Designing a nanobody against ribosome-binding factor A

The target is ribosome-binding factor A from Listeria innocua serovar 6a: MNVRANRVSEQMKKELGDILNRKIKDPRLGFVTVTGVDVTGDLQEAKVFISILGTDKEKENTLLALEKAHGFIRSEIGRRIRLRKVPEMSFEIDNSIAYGNRIDELLRDLNNDQ

The starting nanobody, numbered sequentially rather than by an antibody scheme: EVQLVESGGGLVQPGGSLTLSCAASGFIISIYAMAWYRQAPGKKRELVAGIRAIGVTGYMDSVKGRFTISRDNAKNSVYLQMNSLRAEDTAVYYCATEAEIYDGDDSVVRFLWGQGTLVTVSS

Structure prediction before any mutation:
Amino acid sequence: MNVRANRVSEQMKKELGDILNRKIKDPRLGFVTVTGVDVTGDLQEAKVFISILGTDKEKENTLLALEKAHGFIRSEIGRRIRLRKVPEMSFEIDNSIAYGNRIDELLRDLNNDQ
Amino acid sequence: EVQLVESGGGLVQPGGSLTLSCAASGFIISIYAMAWYRQAPGKKRELVAGIRAIGVTGYMDSVKGRFTISRDNAKNSVYLQMNSLRAEDTAVYYCATEAEIYDGDDSVVRFLWGQGTLVTVSS
């Protein structure tokens, strides 16, 4: 396991969440959640998993807005995370049930029925 | 100290309306995306509506046009206006966010939600 790549993945997830939530003013960017970031061991590439709430058209518009904002997002990441070179980012939609299952896990812990 | 408290649930007839409220304490919601989730008995939880810090909203398809999420940063609160309610909207509704919470000099990103508020749509 690459500890540095895992740490960069966690930092990128945090910072991308903030950037997408607060810094992109384009109204075509809908409600987006960063569900995960996988950074390669050489720190050259990052796969960013996102969940988009909305119709298929709204999801398509969000992906286009992300592509338009790519340079801005890269610049923001470079300012926030100490890296020699910002990994090249690609955005993939996460259609996984795992996001909902994580919420179920947290609800069970709060109820403490076990 | 850090919490979200949902309120406004109740029993309502099909076609009726209900407004849910979510009050946050121990942190400021203005910089966070906020969301409403719901969970019917025996079912998996689902994301119903979300609102970004800058006010952009999103809805699941089955509630679009009937539900409206809003936020009042001055009152540190989030709302869900539910109109044209149907039996399938019956669930416990949870307000939720993923927020950075400080404990001394350290912080951690936590997924937060409250105890929920029950909405029952029944004739």

Nothing here is measured; every structure and outcome is a computed prediction.

Design 1. Problem: If the starting nanobody, our baseline, acquires I51Y and R52H in CDR2, which way does predicted binding move? Solution: Downward, most likely. The binder exchanges an aliphatic side chain and a long cationic one for two rings. Neither version docks convincingly, so contacts cannot tell us why this hurts.

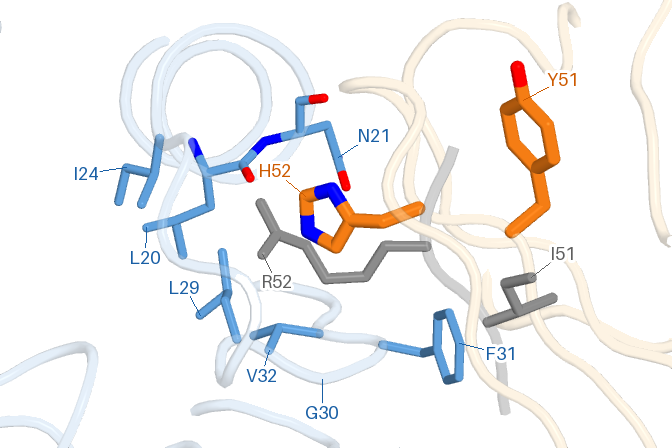
I51Y and R52H near target Asn21, Ile24, Leu29 and Phe31, with old side chains gray, new ones orange and target residues blue. In every panel, a dashed line is a polar contact in that particular model; a bond that most other predictions lack is treated as absent in the text.

Design 2. Problem: Should we consider A35I in CDR1 with G50V in CDR2 a downgrade from the baseline? Solution: Yes, a predicted downgrade. Both substitutions put branched bulk where there was little. Crowding is conceivable, but we have no reliable complex in which to check.

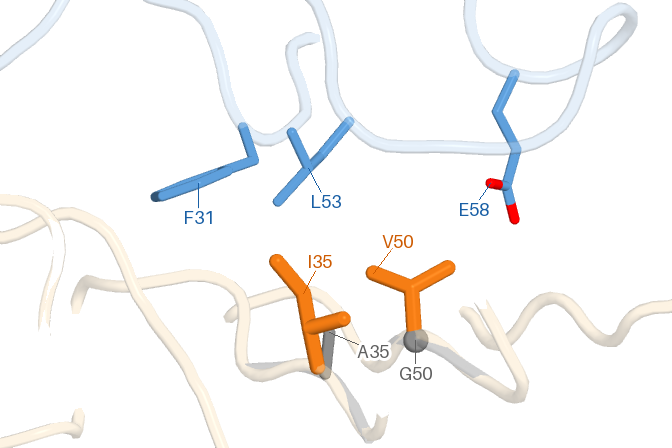
A35I and G50V near target Phe31, Leu53 and Glu58, with the old binder overlaid on the new pose.

Design 3. Problem: Could I54L in CDR2 with F111S in CDR3 boost affinity? Solution: No, predicted binding falls. One substitution moves a branch point, and the other trades an aromatic ring for a small hydroxyl side chain. The binder's placement remains uncertain, and so does the cause.

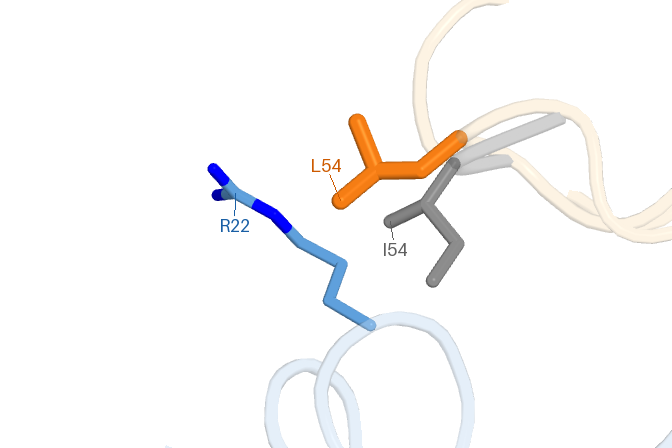
I54L near target Arg22, with the old binder overlaid on the new pose.

Design 4. Problem: Suppose the baseline acquires A33S in CDR1; where does predicted binding go? Solution: Upward, and this becomes the baseline. A credible complex emerges, in which binder Ser33 hydrogen-bonds to target Asn21 and rests against target Asn21 and Phe31. The added hydroxyl plausibly helps settle the loop by giving the amide a partner at little cost in space.

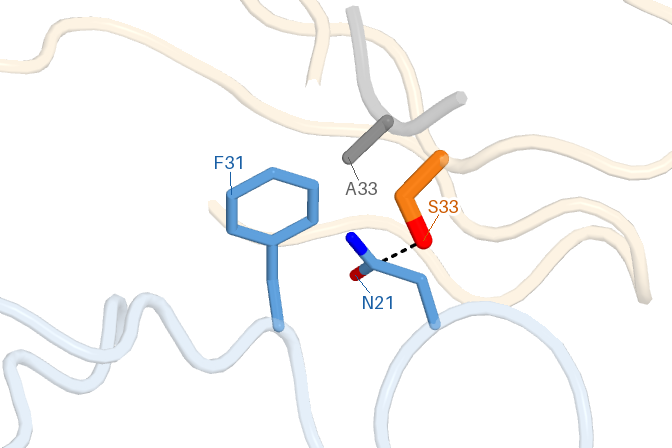
A33S beside target Asn21 and Phe31.

Design 5. Problem: Is A53E in CDR2 with V108L in CDR3 a downgrade? Solution: No, a predicted upgrade, and both substitutions are kept. Where alanine had no lasting contact, binder Glu53 forms a salt bridge with target Lys25. The longer Leu108 lies against target Lys14, which valine only grazed. Elsewhere, binder Tyr37 reaches target Ile103 and binder Glu98 engages target Phe31 and Thr33, although binder Glu100 loses its salt bridge to target Arg22. Either substitution could account for the gain.

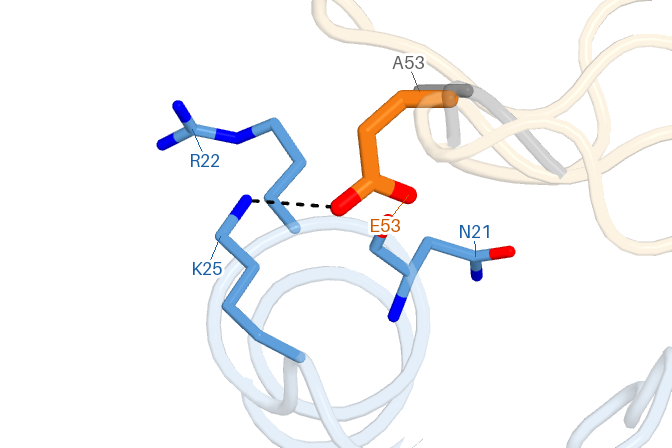
A53E beside target Asn21, Arg22 and Lys25.

Design 6. Problem: Could R52Y in CDR2 strengthen binding? Solution: No, predicted binding drops sharply. Binder Arg52 hydrogen-bonds to the backbone of target Ile24, Asp26 and Leu29 while lying against Leu29 and Phe31. With tyrosine, no dependable complex remains. Presumably a lone hydroxyl on a rigid ring cannot replace the fan of donors that arginine offers this loop.

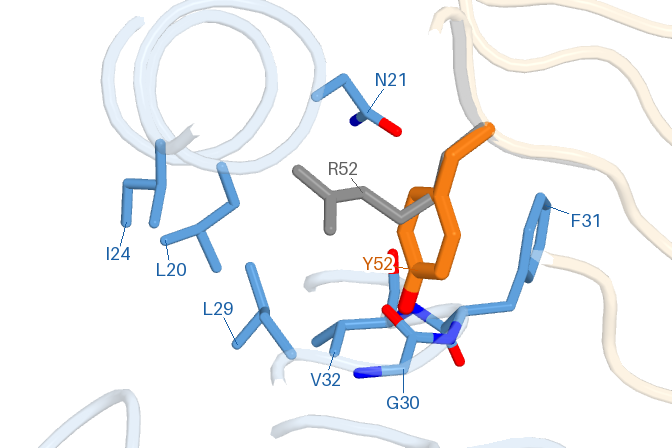
R52Y overlaid on the earlier pose, near target Ile24, Leu29, Gly30 and Phe31.

Design 7. Problem: If we add S30R in CDR1 and E98W in CDR3, which way does predicted binding move? Solution: Strongly upward, giving a new baseline. Binder position 30 holds no steady contact before or after. Binder Glu98 touched target Phe31 and hydrogen-bonded to Thr33. Tryptophan still bonds to Thr33, spreads across target Lys13, Lys14, Gly17, Asn21 and Leu106, and adds hydrogen bonds to Asn21 and the Val34 backbone. Binder Ser33 now bonds to the backbone of target Asn21, while CDR2 gives up some packing on target Lys25 and Pro27. The indole, filling space between helix and strand, is the likelier contributor, though this design does not isolate it.

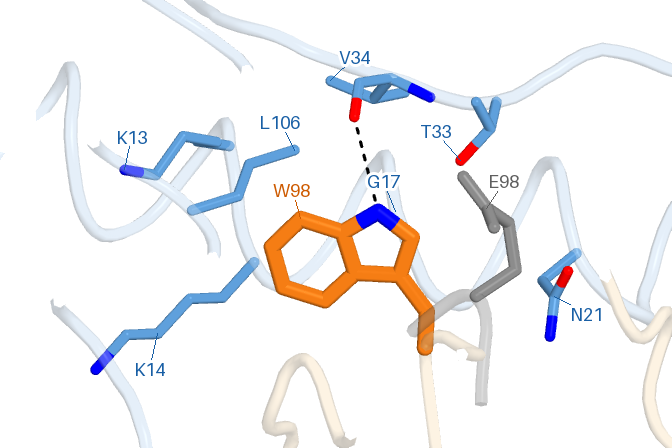
E98W among target Lys13, Lys14, Gly17, Asn21, Thr33, Val34 and Leu106.

Design 8. Problem: Should Y32F in CDR1 count as a downgrade? Solution: Yes, the prediction is a large one. Binder Tyr32 leans on target Arg22, and removing just its hydroxyl leaves the docking uncertain. A polar ring tip may suit this charged neighborhood, but the packing contact alone does not explain so great a loss.

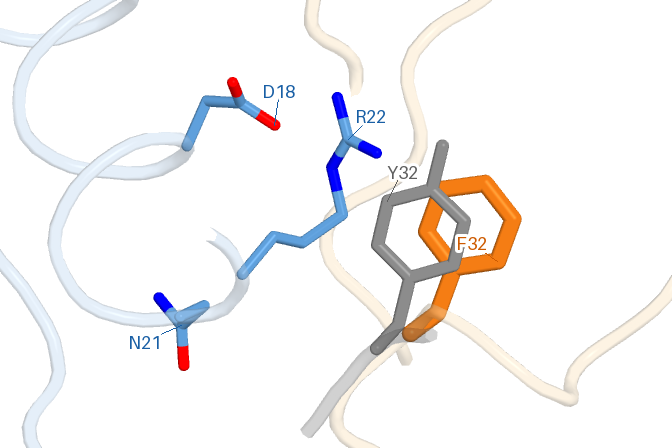
Y32F beside target Asp18, Asn21 and Arg22.

Design 9. Problem: Could I54L in CDR2 with E100T in CDR3 raise affinity? Solution: No, modelled binding is much weaker. Binder Ile54 sits against target Pro27, a contact leucine fails to hold. Binder Glu100, paired with target Arg22 again in this baseline, gives way to a threonine that hydrogen-bonds to target Asp18. Binder Trp98 also loses its bond to the target Val34 backbone. The new hydrogen bond apparently cannot repay these losses.

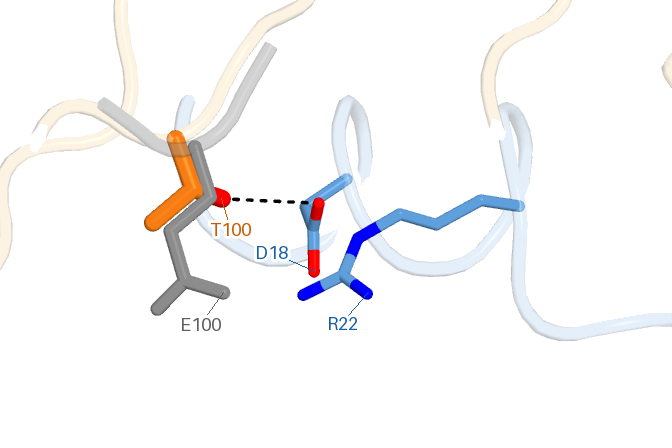
E100T beside target Asp18 and Arg22.

Design 10. Problem: Imagine the baseline with I51V and R52D in CDR2; where does predicted binding go? Solution: Steeply downward. Binder Ile51 only brushes target Phe31, whereas binder Arg52 grips the target's loop backbone, and the variant has no trustworthy placement. Short, negative aspartate cannot donate to backbone carbonyls, which makes R52D the main suspect, although I51V may contribute.

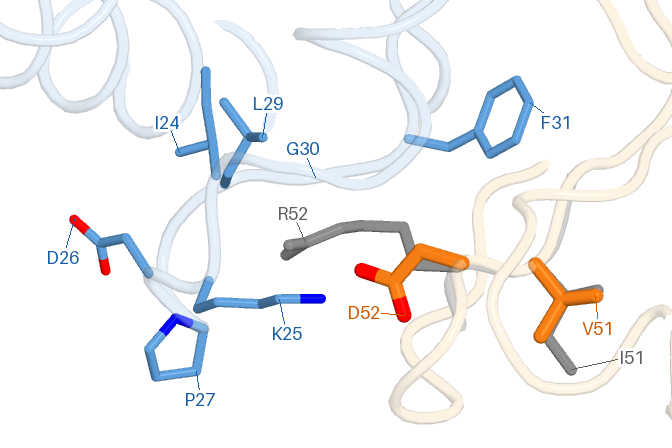
I51V and R52D overlaid on the earlier pose, near target Ile24, Asp26, Leu29 and Phe31.

Design 11. Problem: Is S33Y in CDR1 with W98H in CDR3 a step down? Solution: Yes, a long step down in predicted binding. Binder Tyr33 still touches target Asn21 and Phe31 but lacks serine's hydrogen bonds. Of tryptophan's many partners, binder His98 retains only target Lys14. Binder Thr97 also releases target Asn21. CDR2 regains packing on target Lys25 and Pro27, seemingly too little to offset the weakened center.

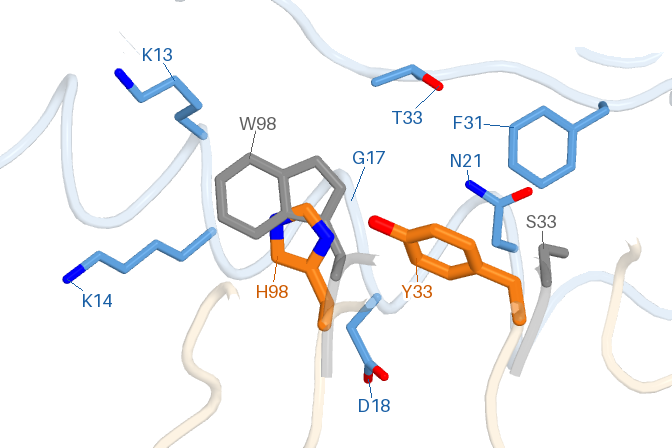
S33Y and W98H near target Lys14, Gly17, Asn21, Phe31 and Thr33.

Design 12. Problem: Could S33G in CDR1 boost affinity? Solution: Yes, predicted binding improves, and glycine joins the baseline. Serine's side-chain hydrogen bond and its packing on target Asn21 and Phe31 disappear, yet the binder's backbone bonds to Asn21 persist. Glycine may let that backbone settle more comfortably. The hydroxyl that helped relative to alanine seems dispensable now that the main chain does the bonding.

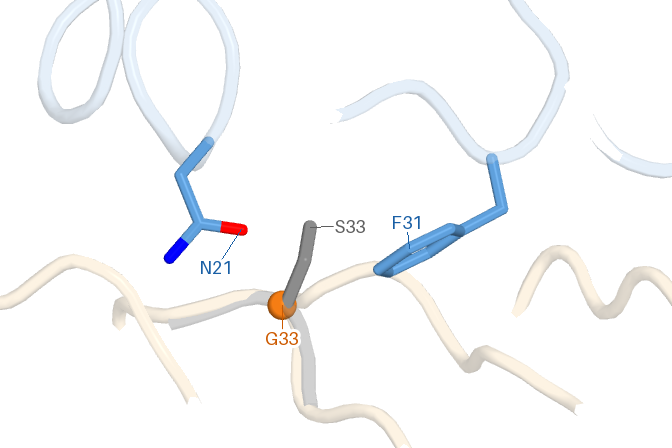
S33G beside target Asn21 and Phe31.

Design 13. Problem: If CDR3 acquires W98I and F111L, which way does predicted binding move? Solution: Far downward. Binder Ile98 touches target Asn21, Phe31 and Thr33 without tryptophan's hydrogen bonds or reach. Binder Phe111 covered target Leu106, Leu107 and Leu110, while leucine finds no steady partner. The backbone pairing of binder Gly33 with target Asn21 also goes. Hydrophobicity without the size and shape of the rings appears insufficient.

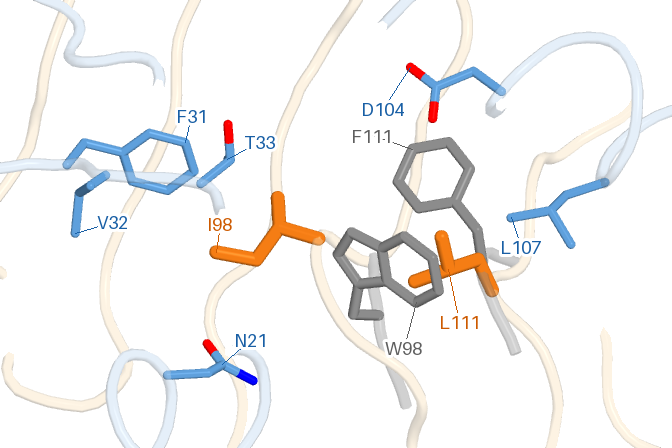
W98I and F111L near target Asn21, Phe31, Thr33 and Leu107, with the old binder overlaid on the new pose.

Design 14. Problem: Should we call F111Y in CDR3 a downgrade? Solution: Yes, it is expected to bind less well. Tyrosine keeps contact with target Leu106 but loses Leu107 and Leu110, and binder Lys44 loses its salt bridge to target Asp104. A hydroxyl probably fits poorly among leucine side chains, which offer it no hydrogen-bond partner.

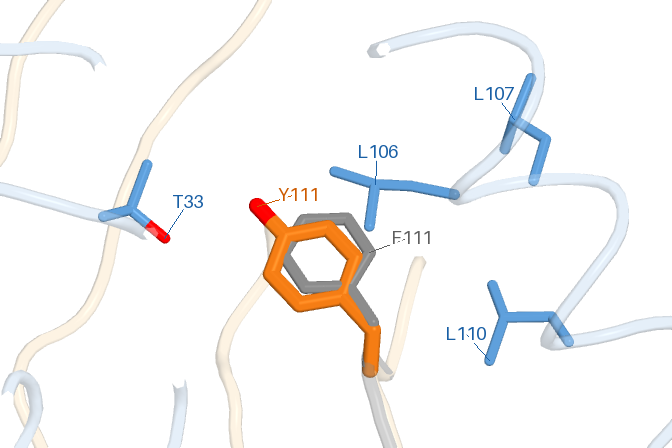
F111Y near target Thr33, Leu106, Leu107 and Leu110.

Design 15. Problem: Could Y32L in CDR1 with V109E in CDR3 tighten binding? Solution: No, predicted binding falls a long way. In the baseline, binder Tyr32 meets target Arg22, and binder Val109 meets target Lys14 and Asp18. The variant cannot be placed reliably. Losing the ring may matter, as may bringing a carboxylate near target Glu15 and Asp18; we cannot separate the two.

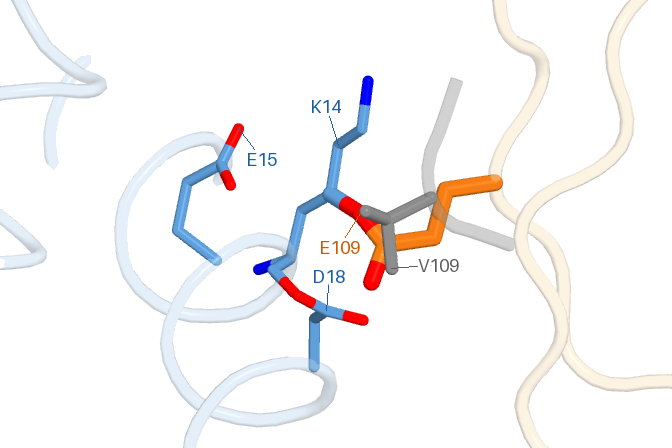
V109E near target Lys14, Glu15 and Asp18.

Design 16. Problem: Suppose CDR1 acquires G33L; where does predicted binding go? Solution: Sharply downward. Binder Gly33 bonds to target Asn21 through its backbone, and with leucine no convincing complex forms. Bulk probably obstructs that close approach, consistent with the hydrogen bonds lost in the design carrying tyrosine here.

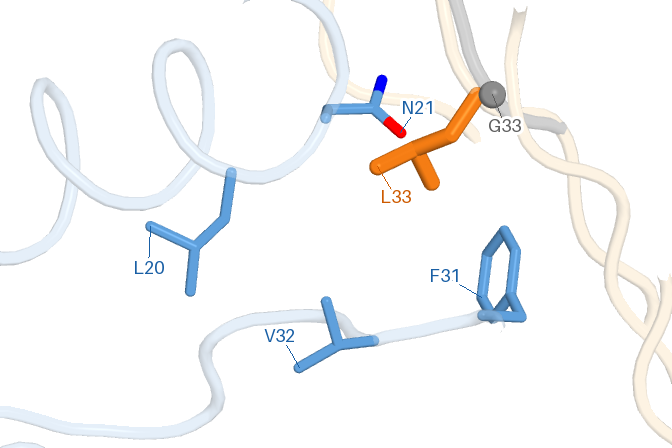
G33L overlaid on the earlier pose, near target Leu20, Asn21, Phe31 and Val32.

Design 17. Problem: Is G50N in CDR2 a downgrade from the baseline? Solution: Yes, a severe predicted downgrade. Binder Gly50 only skims target Phe31 and Leu53, yet asparagine leaves the docking unresolved. We can infer that there is little room for a side chain beside these hydrophobic residues, so a position can matter despite making hardly any contact.

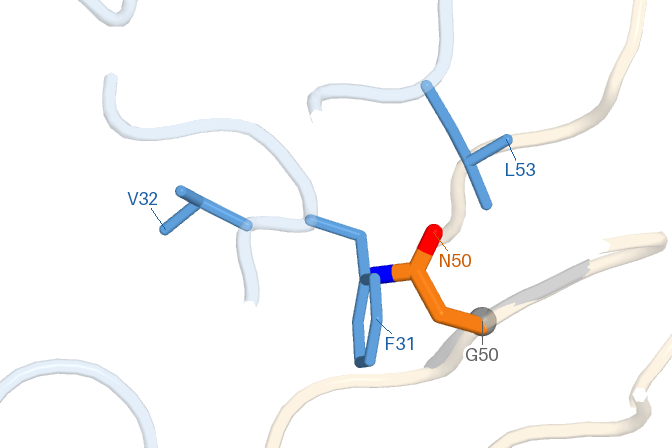
G50N overlaid on the earlier pose, near target Phe31, Val32 and Leu53.

Design 18. Problem: Could V56I in CDR2 with F111Y in CDR3 improve affinity? Solution: No, computed binding is far weaker. Binder Ile56 presses on target Pro27 and Gly30, which valine hardly reached, but binder Ile54 loses Pro27. Binder Tyr111 again keeps only target Leu106, and framework Lys44 and Leu47 lose their bonds to target Asp104 and Tyr99, respectively. Since F111Y alone costs less, the larger isoleucine seems to add harm despite its new contacts.

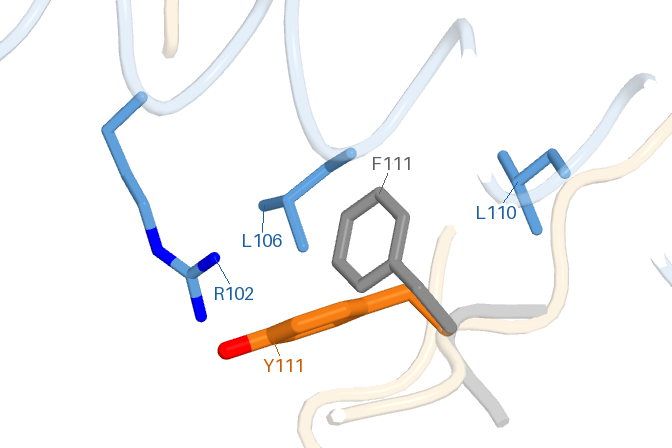
F111Y near target Arg102, Leu106 and Leu110, with the old binder overlaid on the new pose.

Design 19. Problem: If the baseline acquires V109R in CDR3, which way does predicted binding move? Solution: Strongly downward. Arginine keeps valine's contact with target Lys14 and gains a salt bridge to target Glu15, but loses the packing on Asp18. Binder Tyr59 also loses its backbone pairing with target Gly54. The long side chain may shift the whole binder, at a cost the salt bridge cannot cover.

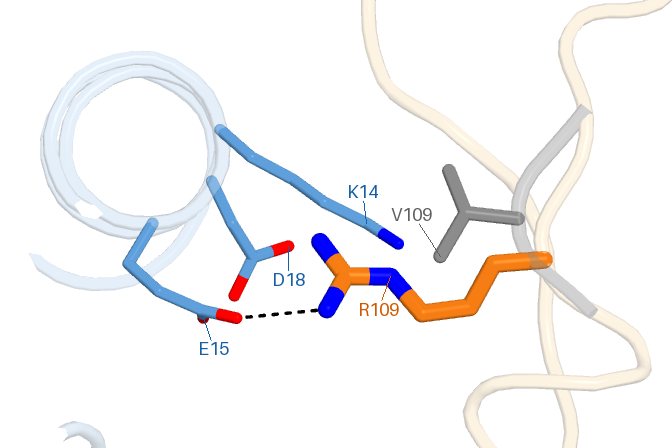
V109R near target Lys14, Glu15 and Asp18, with the old binder overlaid on the new pose.

The best overall is design 12, which carries S30R, A33G, A53E, E98W and V108L relative to the start. It is predicted to bind far better than the starting nanobody, with a confidently modelled interface.

Its sequence: EVQLVESGGGLVQPGGSLTLSCAASGFIIRIYGMAWYRQAPGKKRELVAGIREIGVTGYMDSVKGRFTISRDNAKNSVYLQMNSLRAEDTAVYYCATWAEIYDGDDSLVRFLWGQGTLVTVSS

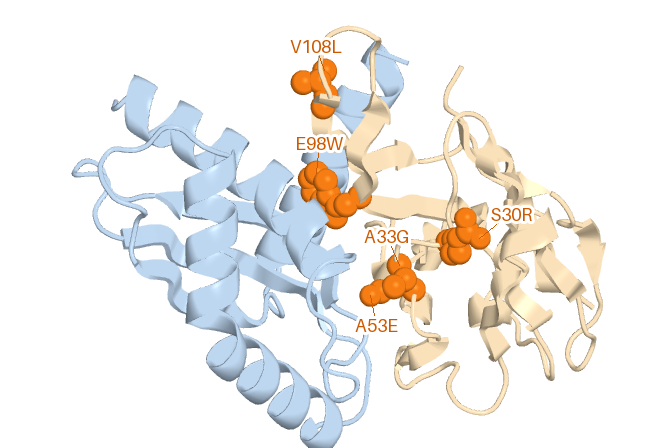
The whole final complex, with the target pale blue, the binder pale orange and side chains that differ from the start as orange spheres.

What, then, does this target want from a binder? At the center, the predictions favor tryptophan at binder position 98, spanning the target's Lys13 to Asn21 helix and the strand at Thr33 and Val34. They favor glycine at binder position 33, whose backbone pairs with target Asn21, and glycine at position 50, where space appears tight.

Along the target loop from Ile24 to Phe31, they favor binder Arg52 as a donor to the backbone, with Glu53 facing target Lys25 and Ile54 on target Pro27. Target Arg22 is best served by binder Tyr32 and Glu100, and target Lys14 and Asp18 by a compact binder Val109. The leucines of the target's C-terminal helix suit a nonpolar ring, binder Phe111, while framework Tyr37, Lys44, Arg45 and Trp113 hold the same helix.

The predictions disfavor bulk at binder positions 33 and 50, smaller replacements for Trp98, loss of Arg52 and long charged side chains at 109. They also argue against removing the hydroxyl at 32, adding one at 111, or accepting a new contact at the expense of established ones.